# Fitting a nanobody to a heavy-metal-associated domain

A surface that mixes hydrocarbon with charge poses a chemical problem: a binder must cover the nonpolar side chains without stripping water from charged groups and leaving them unpaired. Such a surface was the site here, on a heavy-metal-associated domain-containing protein from Nitrospirota. The binder was a 125-residue nanobody, numbered sequentially rather than by an antibody scheme.

Target sequence: MESLRFNVGGMYCYECSMALRRFLGSIRGVVSVDVENEEVIITYRPEEIDSNEVEKITRESIEKLGYRIID

Starting nanobody: DVQLVESGGGSVQAGGSLRLSCAASGKTDSIKYMGWFRQAPGKEREGVAAGSTSGSITYYADSVKGRFTVSLDNAENTVYLQMNSLKPEDTALYYCAASESYLAFNLGDEYYAYWGQGTQVTVSS

Modelled complex:
């Protein structure tokens, strides 16, 4: 298993974090989605899903909720 | 823009198979997902199957899992739907759709901007 980590400014909305967990968790190959301390951590199986695809879906999902990813 | 043309629809007996094709043309380099939706008379349009152009993600409606297979040929800009073990309830107008959004992975039709004209599939008992 591998993980991707995203720092997200101002993510304090409980409903947003739950929606994000549910949405990203529906991706085949994603094992867990952790949202805490203004971070989003995606754990996935690289043999089931390409890491670039996980990253792009995650980034677009966070931005659609109106949050900014801090690189 | 993107133009989508479906083919391969027709009539078949229950238990039979059909293969749908959808050719994409135009500005296809930004397409992230291609998928299939269907609409029976008097019912809402529903998602059937989708695949990413990278080939790493496929998604299926529960009603078709194990019977239908989506596949993409990026060299031909074509998506296919292999439909096996067809049932009368699969009768519908089948639409090809394409999306420039990574959020289209789970058949959310709001993320699909380009739609074909539809091809009729009729399954008789």
């Amino acid at each position: 298993m591998e993980s991707l980590r995203f720092n997200v400014g101002g993510m304090y909305c409980y409903e947003c974090s739950m929606a994000l967990r549910r949405f990203l968790g529906s991706i085949r190959g994603v094992v867990s989605v952790d949202v805490e301390n203004e971070e989003v951590i995606i754990t996935y199986r690289p043999e089931e899903i390409d890491s670039n695809e996980v990253e792009k879906i995650t980034r677009e999902s966070i931005e659609k909720l109106g949050y900014r990813i801090i690189d | 823009d993107v133009q989508l043309v479906e083919s391969g629809g027709g009539s078949v007996q229950a238990g039979g198979s059909l293969r749908l094709s959808c050719a994409a043309s135009g500005k296809t380099d930004s397409i992230k997902y291609m998928g299939w939706f269907r609409q029976a008379p008097g019912k809402e349009r529903e998602g059937v199957a989708a695949g990413s152009t990278s080939g790493s993600i496929t998604y299926y409606a529960d009603s078709v899992k194990g019977r239908f297979t989506v596949s993409l040929d990026n060299a031909e800009n074509t998506v296919y739907l292999q439909m096996n073990s067809l049932k009368p309830e699969d009768t519908a107008l089948y639409y090809c759709a394409a999306s420039e959004s990574y959020l289209a992975f789970n058949l959310g039709d709001e993320y699909y901007a380009y739609w074909g004209q539809g091809t009729q599939v009729t399954v008789s008992s």

All structures and changes in binding described here were computed, not measured.

Initially, the binder's Tyr33 in CDR1 and Ser54 and Ser56 in CDR2 hydrogen-bonded to target Glu53, while CDR3 lay against helical residues, including target Phe23, Ile57 and Glu60. Each candidate was made from, and compared with, the best design so far, the incumbent.

## Phe105Trp

The model indicated greatly improved binding for Phe105Trp. In CDR3, both rings rested against target Phe23, Ser26, Ile27 and Ile57, so the larger indole probably covered this mostly nonpolar patch more fully. Elsewhere, binder Ser56 moved its hydrogen bond from target Glu53 to the Asp50 backbone, binder Tyr102 reached Glu53, and binder Tyr111 left target Lys64. This candidate became the incumbent.

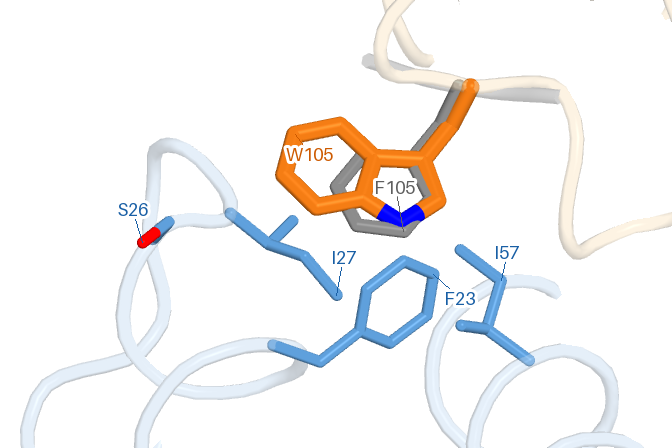
Phe105Trp beside target Phe23, Ser26, Ile27 and Ile57, with the old side chain gray, the new one orange and target residues blue. In every panel, a dashed line is a polar contact in that particular model; the text counts only contacts that most of the models share.

## Ser56Asn and Ile57Leu

In predicted binding, Ser56Asn with Ile57Leu was a long step backward. These CDR2 positions had contacted target Ile49, Asp50 and Glu53, but the candidate could not be placed reliably, leaving no contacts to explain the loss or assign it to either mutation. The incumbent stood.

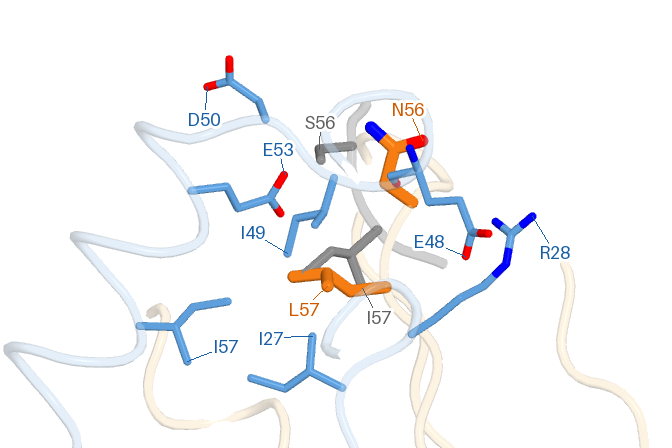
Ser56Asn and Ile57Leu near target Ile49, Asp50 and Glu53.

## Ser54Lys

Ser54Lys was a predicted gain for binding. The serine had hydrogen-bonded to target Glu53, whereas the lysine made no persistent target contact. Instead, Glu53 gained hydrogen bonds from binder Ser52 and the backbones of binder Ser56 and Ile57. The benefit may have come from this rearrangement, or from a positive charge near an acidic surface. Lys54 was carried forward.

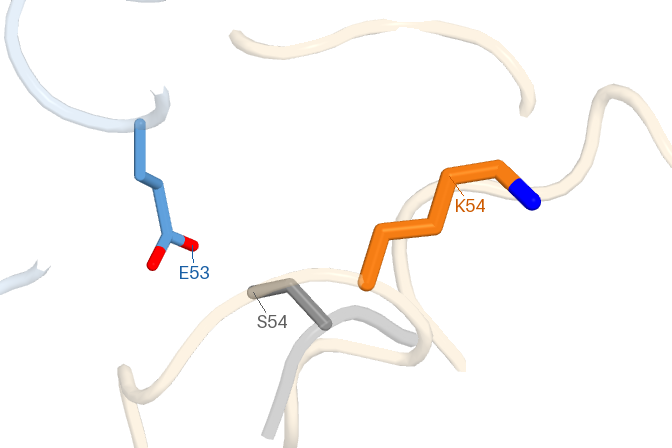
Ser54Lys with target Glu53.

## Tyr33Phe

Tyr33Phe seemed, in the model, to diminish affinity. Removing the CDR1 hydroxyl removed its hydrogen bond to target Glu53, and the remaining ring found no stable contact. Binder Ser56 gained a bond to Glu53, but the backbone of binder Ile57 lost one. The carboxylate apparently benefited from the tyrosine as a donor, and Tyr33 stayed.

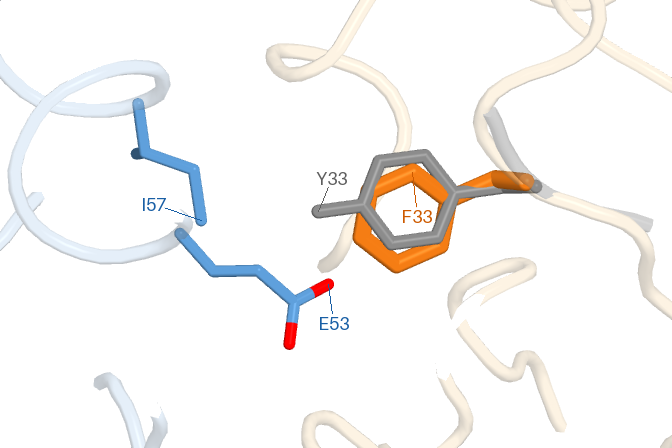
Tyr33Phe with target Glu53 and Ile57.

## Ser56Asn

The predicted affinity of the Ser56Asn variant came out about even with the incumbent's. Asparagine preserved the serine's hydrogen bonds to target Glu53 and the Asp50 backbone, added one to the Glu48 backbone and touched Ile49. An amide must shed water to make such bonds, which may have offset their value. The mutation was not adopted.

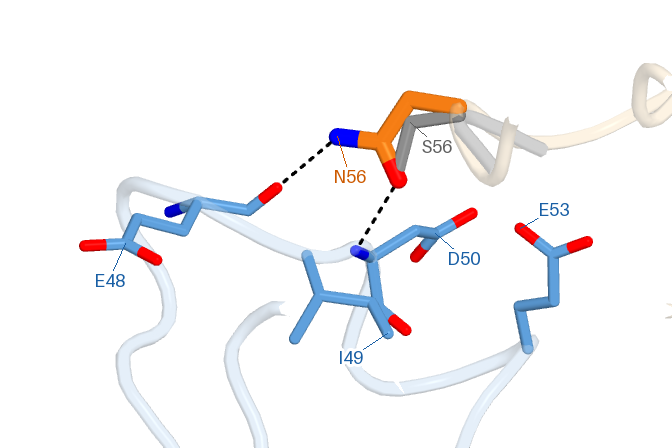
Ser56Asn with target Glu48, Ile49, Asp50 and Glu53.

## Ser101Lys

For the Ser101Lys variant, the modelled strength of binding shrank sharply. The CDR3 serine had hydrogen-bonded to target Glu60. Although lysine offered a complementary charge, no dependable complex emerged, perhaps because its long chain could not fit where the short hydroxyl had. Ser101 remained.

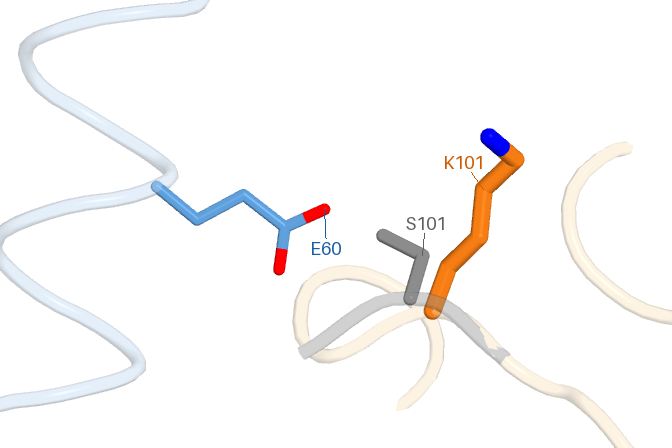
Ser101Lys with target Glu60.

## Trp105Phe

The model indicated severely impaired binding for the reversion Trp105Phe. The smaller ring still met target Phe23, Ile27 and Ile57 but no longer Ser26, and binder Tyr111 lost a contact with target Lys64 that the incumbent had regained. Both directions of the exchange thus favored tryptophan, consistent with a patch that rewarded a broad ring. Trp105 was kept.

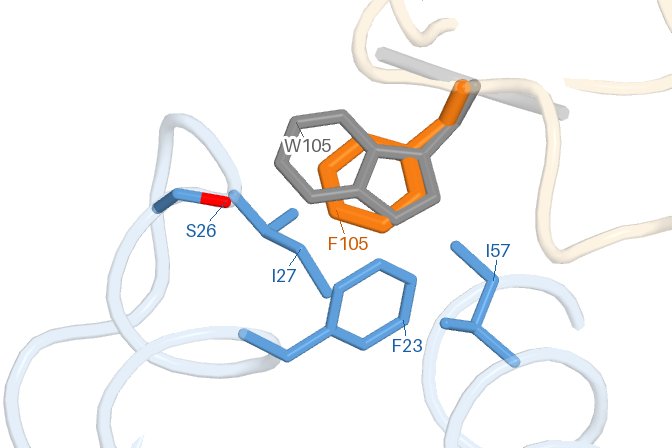
Trp105Phe with target Phe23, Ser26, Ile27 and Ile57.

## Ser101Ile

In computed binding, Ser101Ile fell far behind the incumbent. Isoleucine could not replace the serine's hydrogen bond to target Glu60, and the candidate had no reliable placement. Like lysine, it was also bulkier than serine, suggesting limited room. It was rejected.

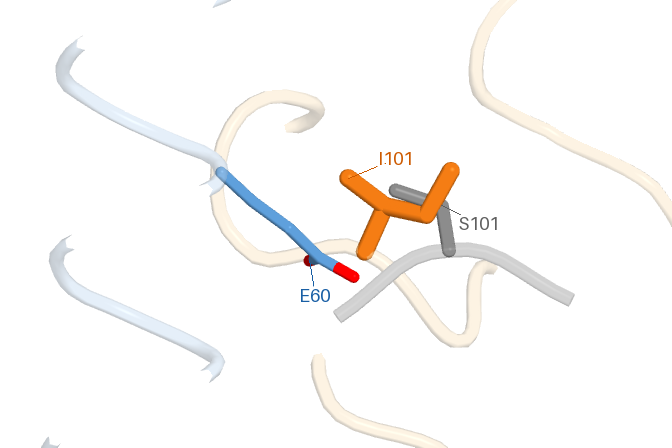
Ser101Ile with target Glu60.

## Tyr102Ala

Tyr102Ala was a large predicted loss for binding. This CDR3 tyrosine had lain against target Lys56 and Ile57 while its backbone bonded to Glu60. Alanine could in principle keep that bond, yet no trustworthy complex was found, which pointed to a need for the large side chain. The incumbent was unchanged.

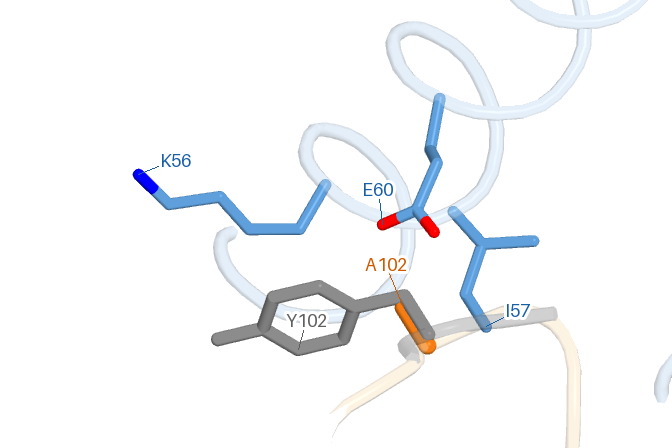
Tyr102Ala laid onto the earlier design's pose, with target Lys56, Ile57 and Glu60.

## Ser56Asn and Ile57Leu with Lys54

Ser56Asn with Ile57Leu now seemed to enhance modelled affinity. Leu57 retained the isoleucine's contacts with target Ile27, Ile49 and Glu53 and also reached Arg28, perhaps because leucine branches farther from the backbone. Asn56 kept the bonds to target Asp50 and Glu53, touched Ile49 and added a backbone hydrogen bond to Arg28.

Since Ser56Asn alone had made no difference, the gain appeared to require leucine, either by itself or together with asparagine. The earlier candidate with this pair had differed only in having Ser54, so the pair's predicted effect depended on its background. Both mutations entered the incumbent.

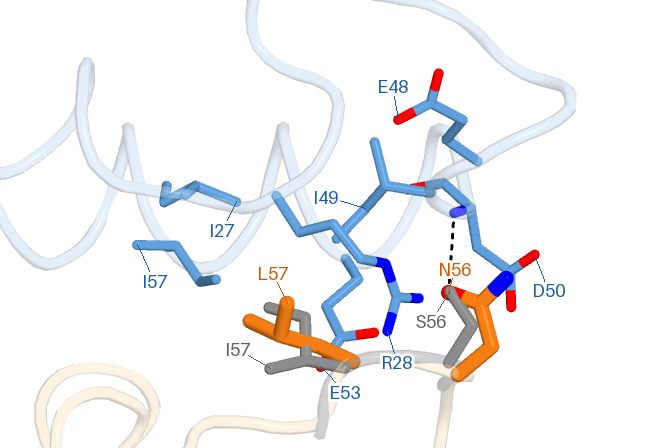
Ser56Asn and Ile57Leu with target Ile27, Arg28, Ile49, Asp50 and Glu53.

## Ser101Thr

The predicted affinity of the Ser101Thr variant came out far behind. Threonine retained a hydroxyl that might have bonded to target Glu60, but the candidate could not be positioned with confidence. That even one added methyl was so costly suggested a tight steric or backbone constraint, which would also fit the lysine and isoleucine results. Serine stayed.

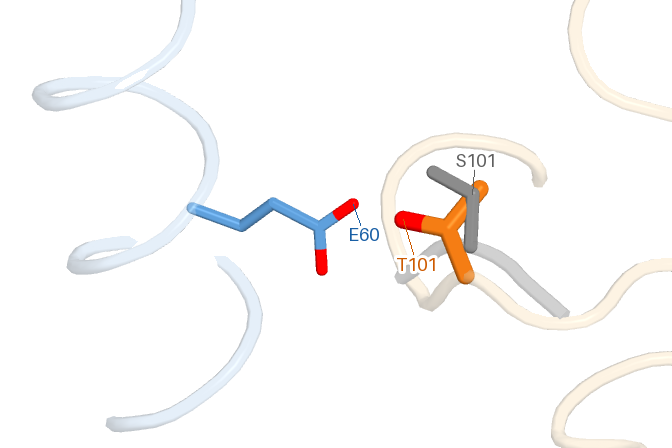
Ser101Thr laid onto the earlier design's pose, with target Glu60.

## Gly55Val and Leu103Phe

With Gly55Val and Leu103Phe together, the computed strength of binding shrank steeply. Gly55 in CDR2 had only grazed target Asp50 and Glu53, while Leu103 in CDR3 had nestled among target Phe23, Glu60, Ser61 and Lys64. Valine may have strained the loop, or phenylalanine crowded its site; with no reliable complex and neither tested alone, the cause remained open. Neither was kept.

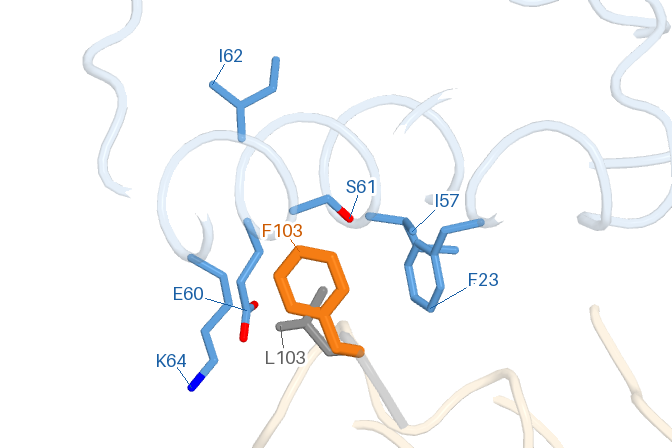
Leu103Phe laid onto the earlier design's pose, with target Phe23, Glu60, Ser61 and Lys64.

## Asn106Tyr

The model indicated greatly impaired binding for Asn106Tyr. The CDR3 asparagine had only brushed target Phe23, and the variant yielded no dependable placement. So slight a contact did not explain the loss, although a bulky ring might have disturbed the loop beside Trp105. Asn106 remained.

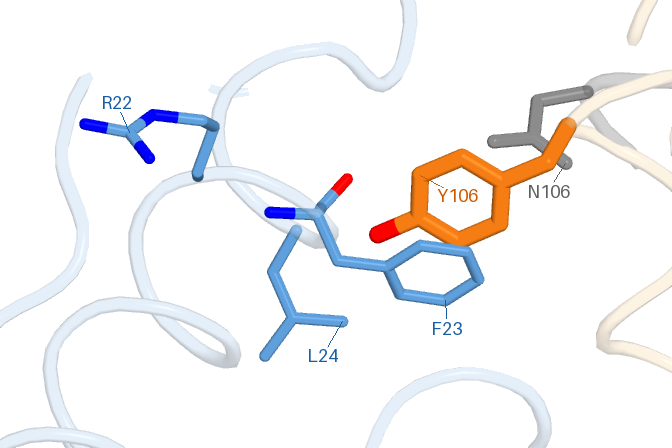
Asn106Tyr laid onto the earlier design's pose, with target Arg22, Phe23 and Leu24.

## Tyr102Glu

In predicted binding, Tyr102Glu was a major step backward. The tyrosine had covered target Lys56, Ile57 and Glu60, whereas the variant found no convincing position. Glutamate might have paired with Lys56, but it brought a negative charge near Glu60 and, like alanine, removed the ring. Tyr102 was retained.

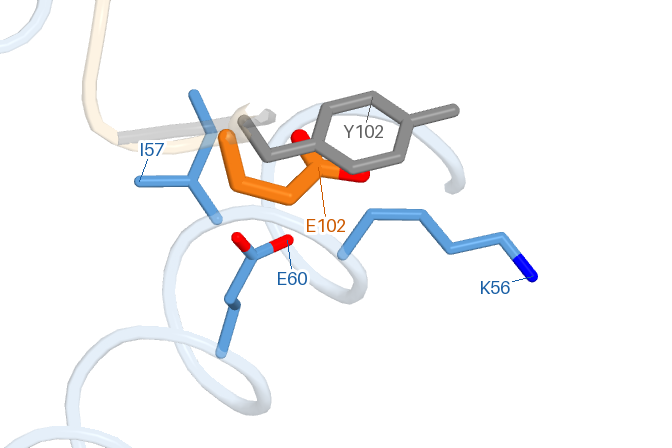
Tyr102Glu laid onto the earlier design's pose, with target Lys56, Ile57 and Glu60.

## Leu57Lys

Leu57Lys was a heavy predicted loss for binding. Leucine had sat among target Ile27, Arg28, Ile49 and Glu53; with lysine, no reliable complex was obtained. Despite the acids nearby, a charged group probably suited neither the two isoleucines nor the like-charged Arg28. The incumbent stood.

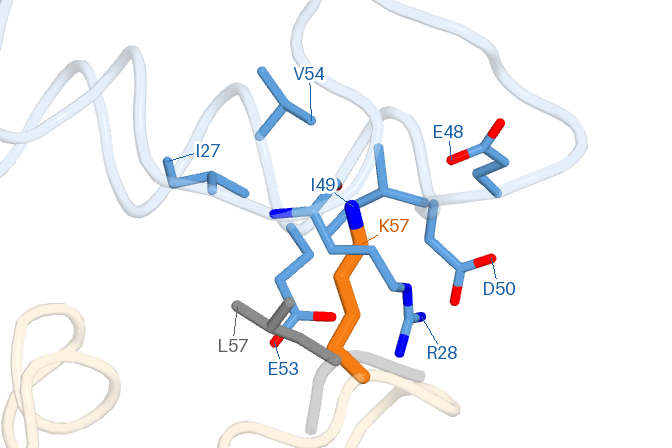
Leu57Lys laid onto the earlier design's pose, with target Ile27, Arg28, Ile49 and Glu53.

## Leu57Arg

Leu57Arg seemed to diminish modelled affinity drastically. Again no confident arrangement replaced the leucine's contacts around target Ile27 and Ile49. Arginine, like lysine, is long and cationic, reinforcing the inference that this site preferred compact hydrocarbon. Leu57 stayed.

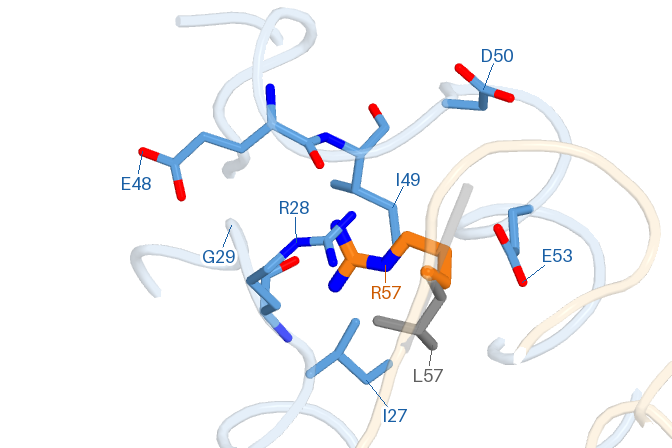
Leu57Arg laid onto the earlier design's pose, with target Ile27, Arg28, Ile49 and Glu53.

## What the target asked of a binder

The best design carried Ser54Lys, Ser56Asn, Ile57Leu and Phe105Trp. It was predicted to bind far better than the starting nanobody, through a confidently modelled interface.

Final nanobody: DVQLVESGGGSVQAGGSLRLSCAASGKTDSIKYMGWFRQAPGKEREGVAAGSTKGNLTYYADSVKGRFTVSLDNAENTVYLQMNSLKPEDTALYYCAASESYLAWNLGDEYYAYWGQGTQVTVSS

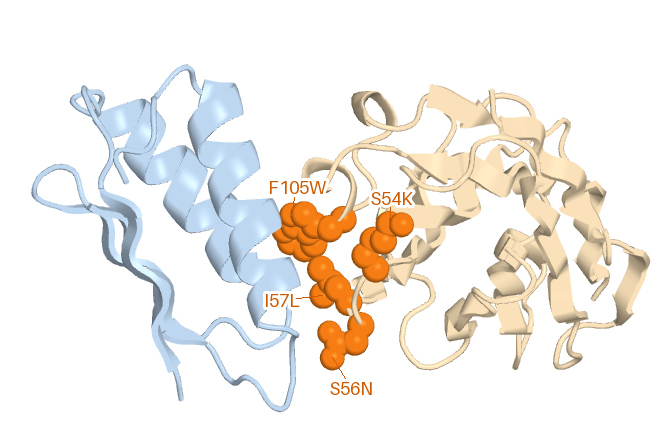
The final complex, with the target pale blue, the binder pale orange and side chains that differ from the start as orange spheres.

The predictions favored nonpolar cover from CDR3: a broad ring at binder position 105 over target Phe23, Ile27 and Ile57, and tyrosine at 102 across target Lys56 and Ile57. Binder Leu103 lay between target Phe23 and Lys64, though it was never varied alone. In CDR2, they favored leucine at 57 against target Ile27 and Ile49, in the company of Lys54 and Asn56.

For the target's carboxylates, the predictions favored neutral hydrogen-bond donors: binder Tyr33, Ser52 and the CDR2 backbone for Glu53, and the small Ser101 for Glu60. They disfavored enlarging binder position 101, removing the ring at 102 or the hydroxyl at 33, introducing tyrosine at 106, and placing positive charge at 57. A nearby opposite charge was not, by itself, reason enough to introduce a charged side chain.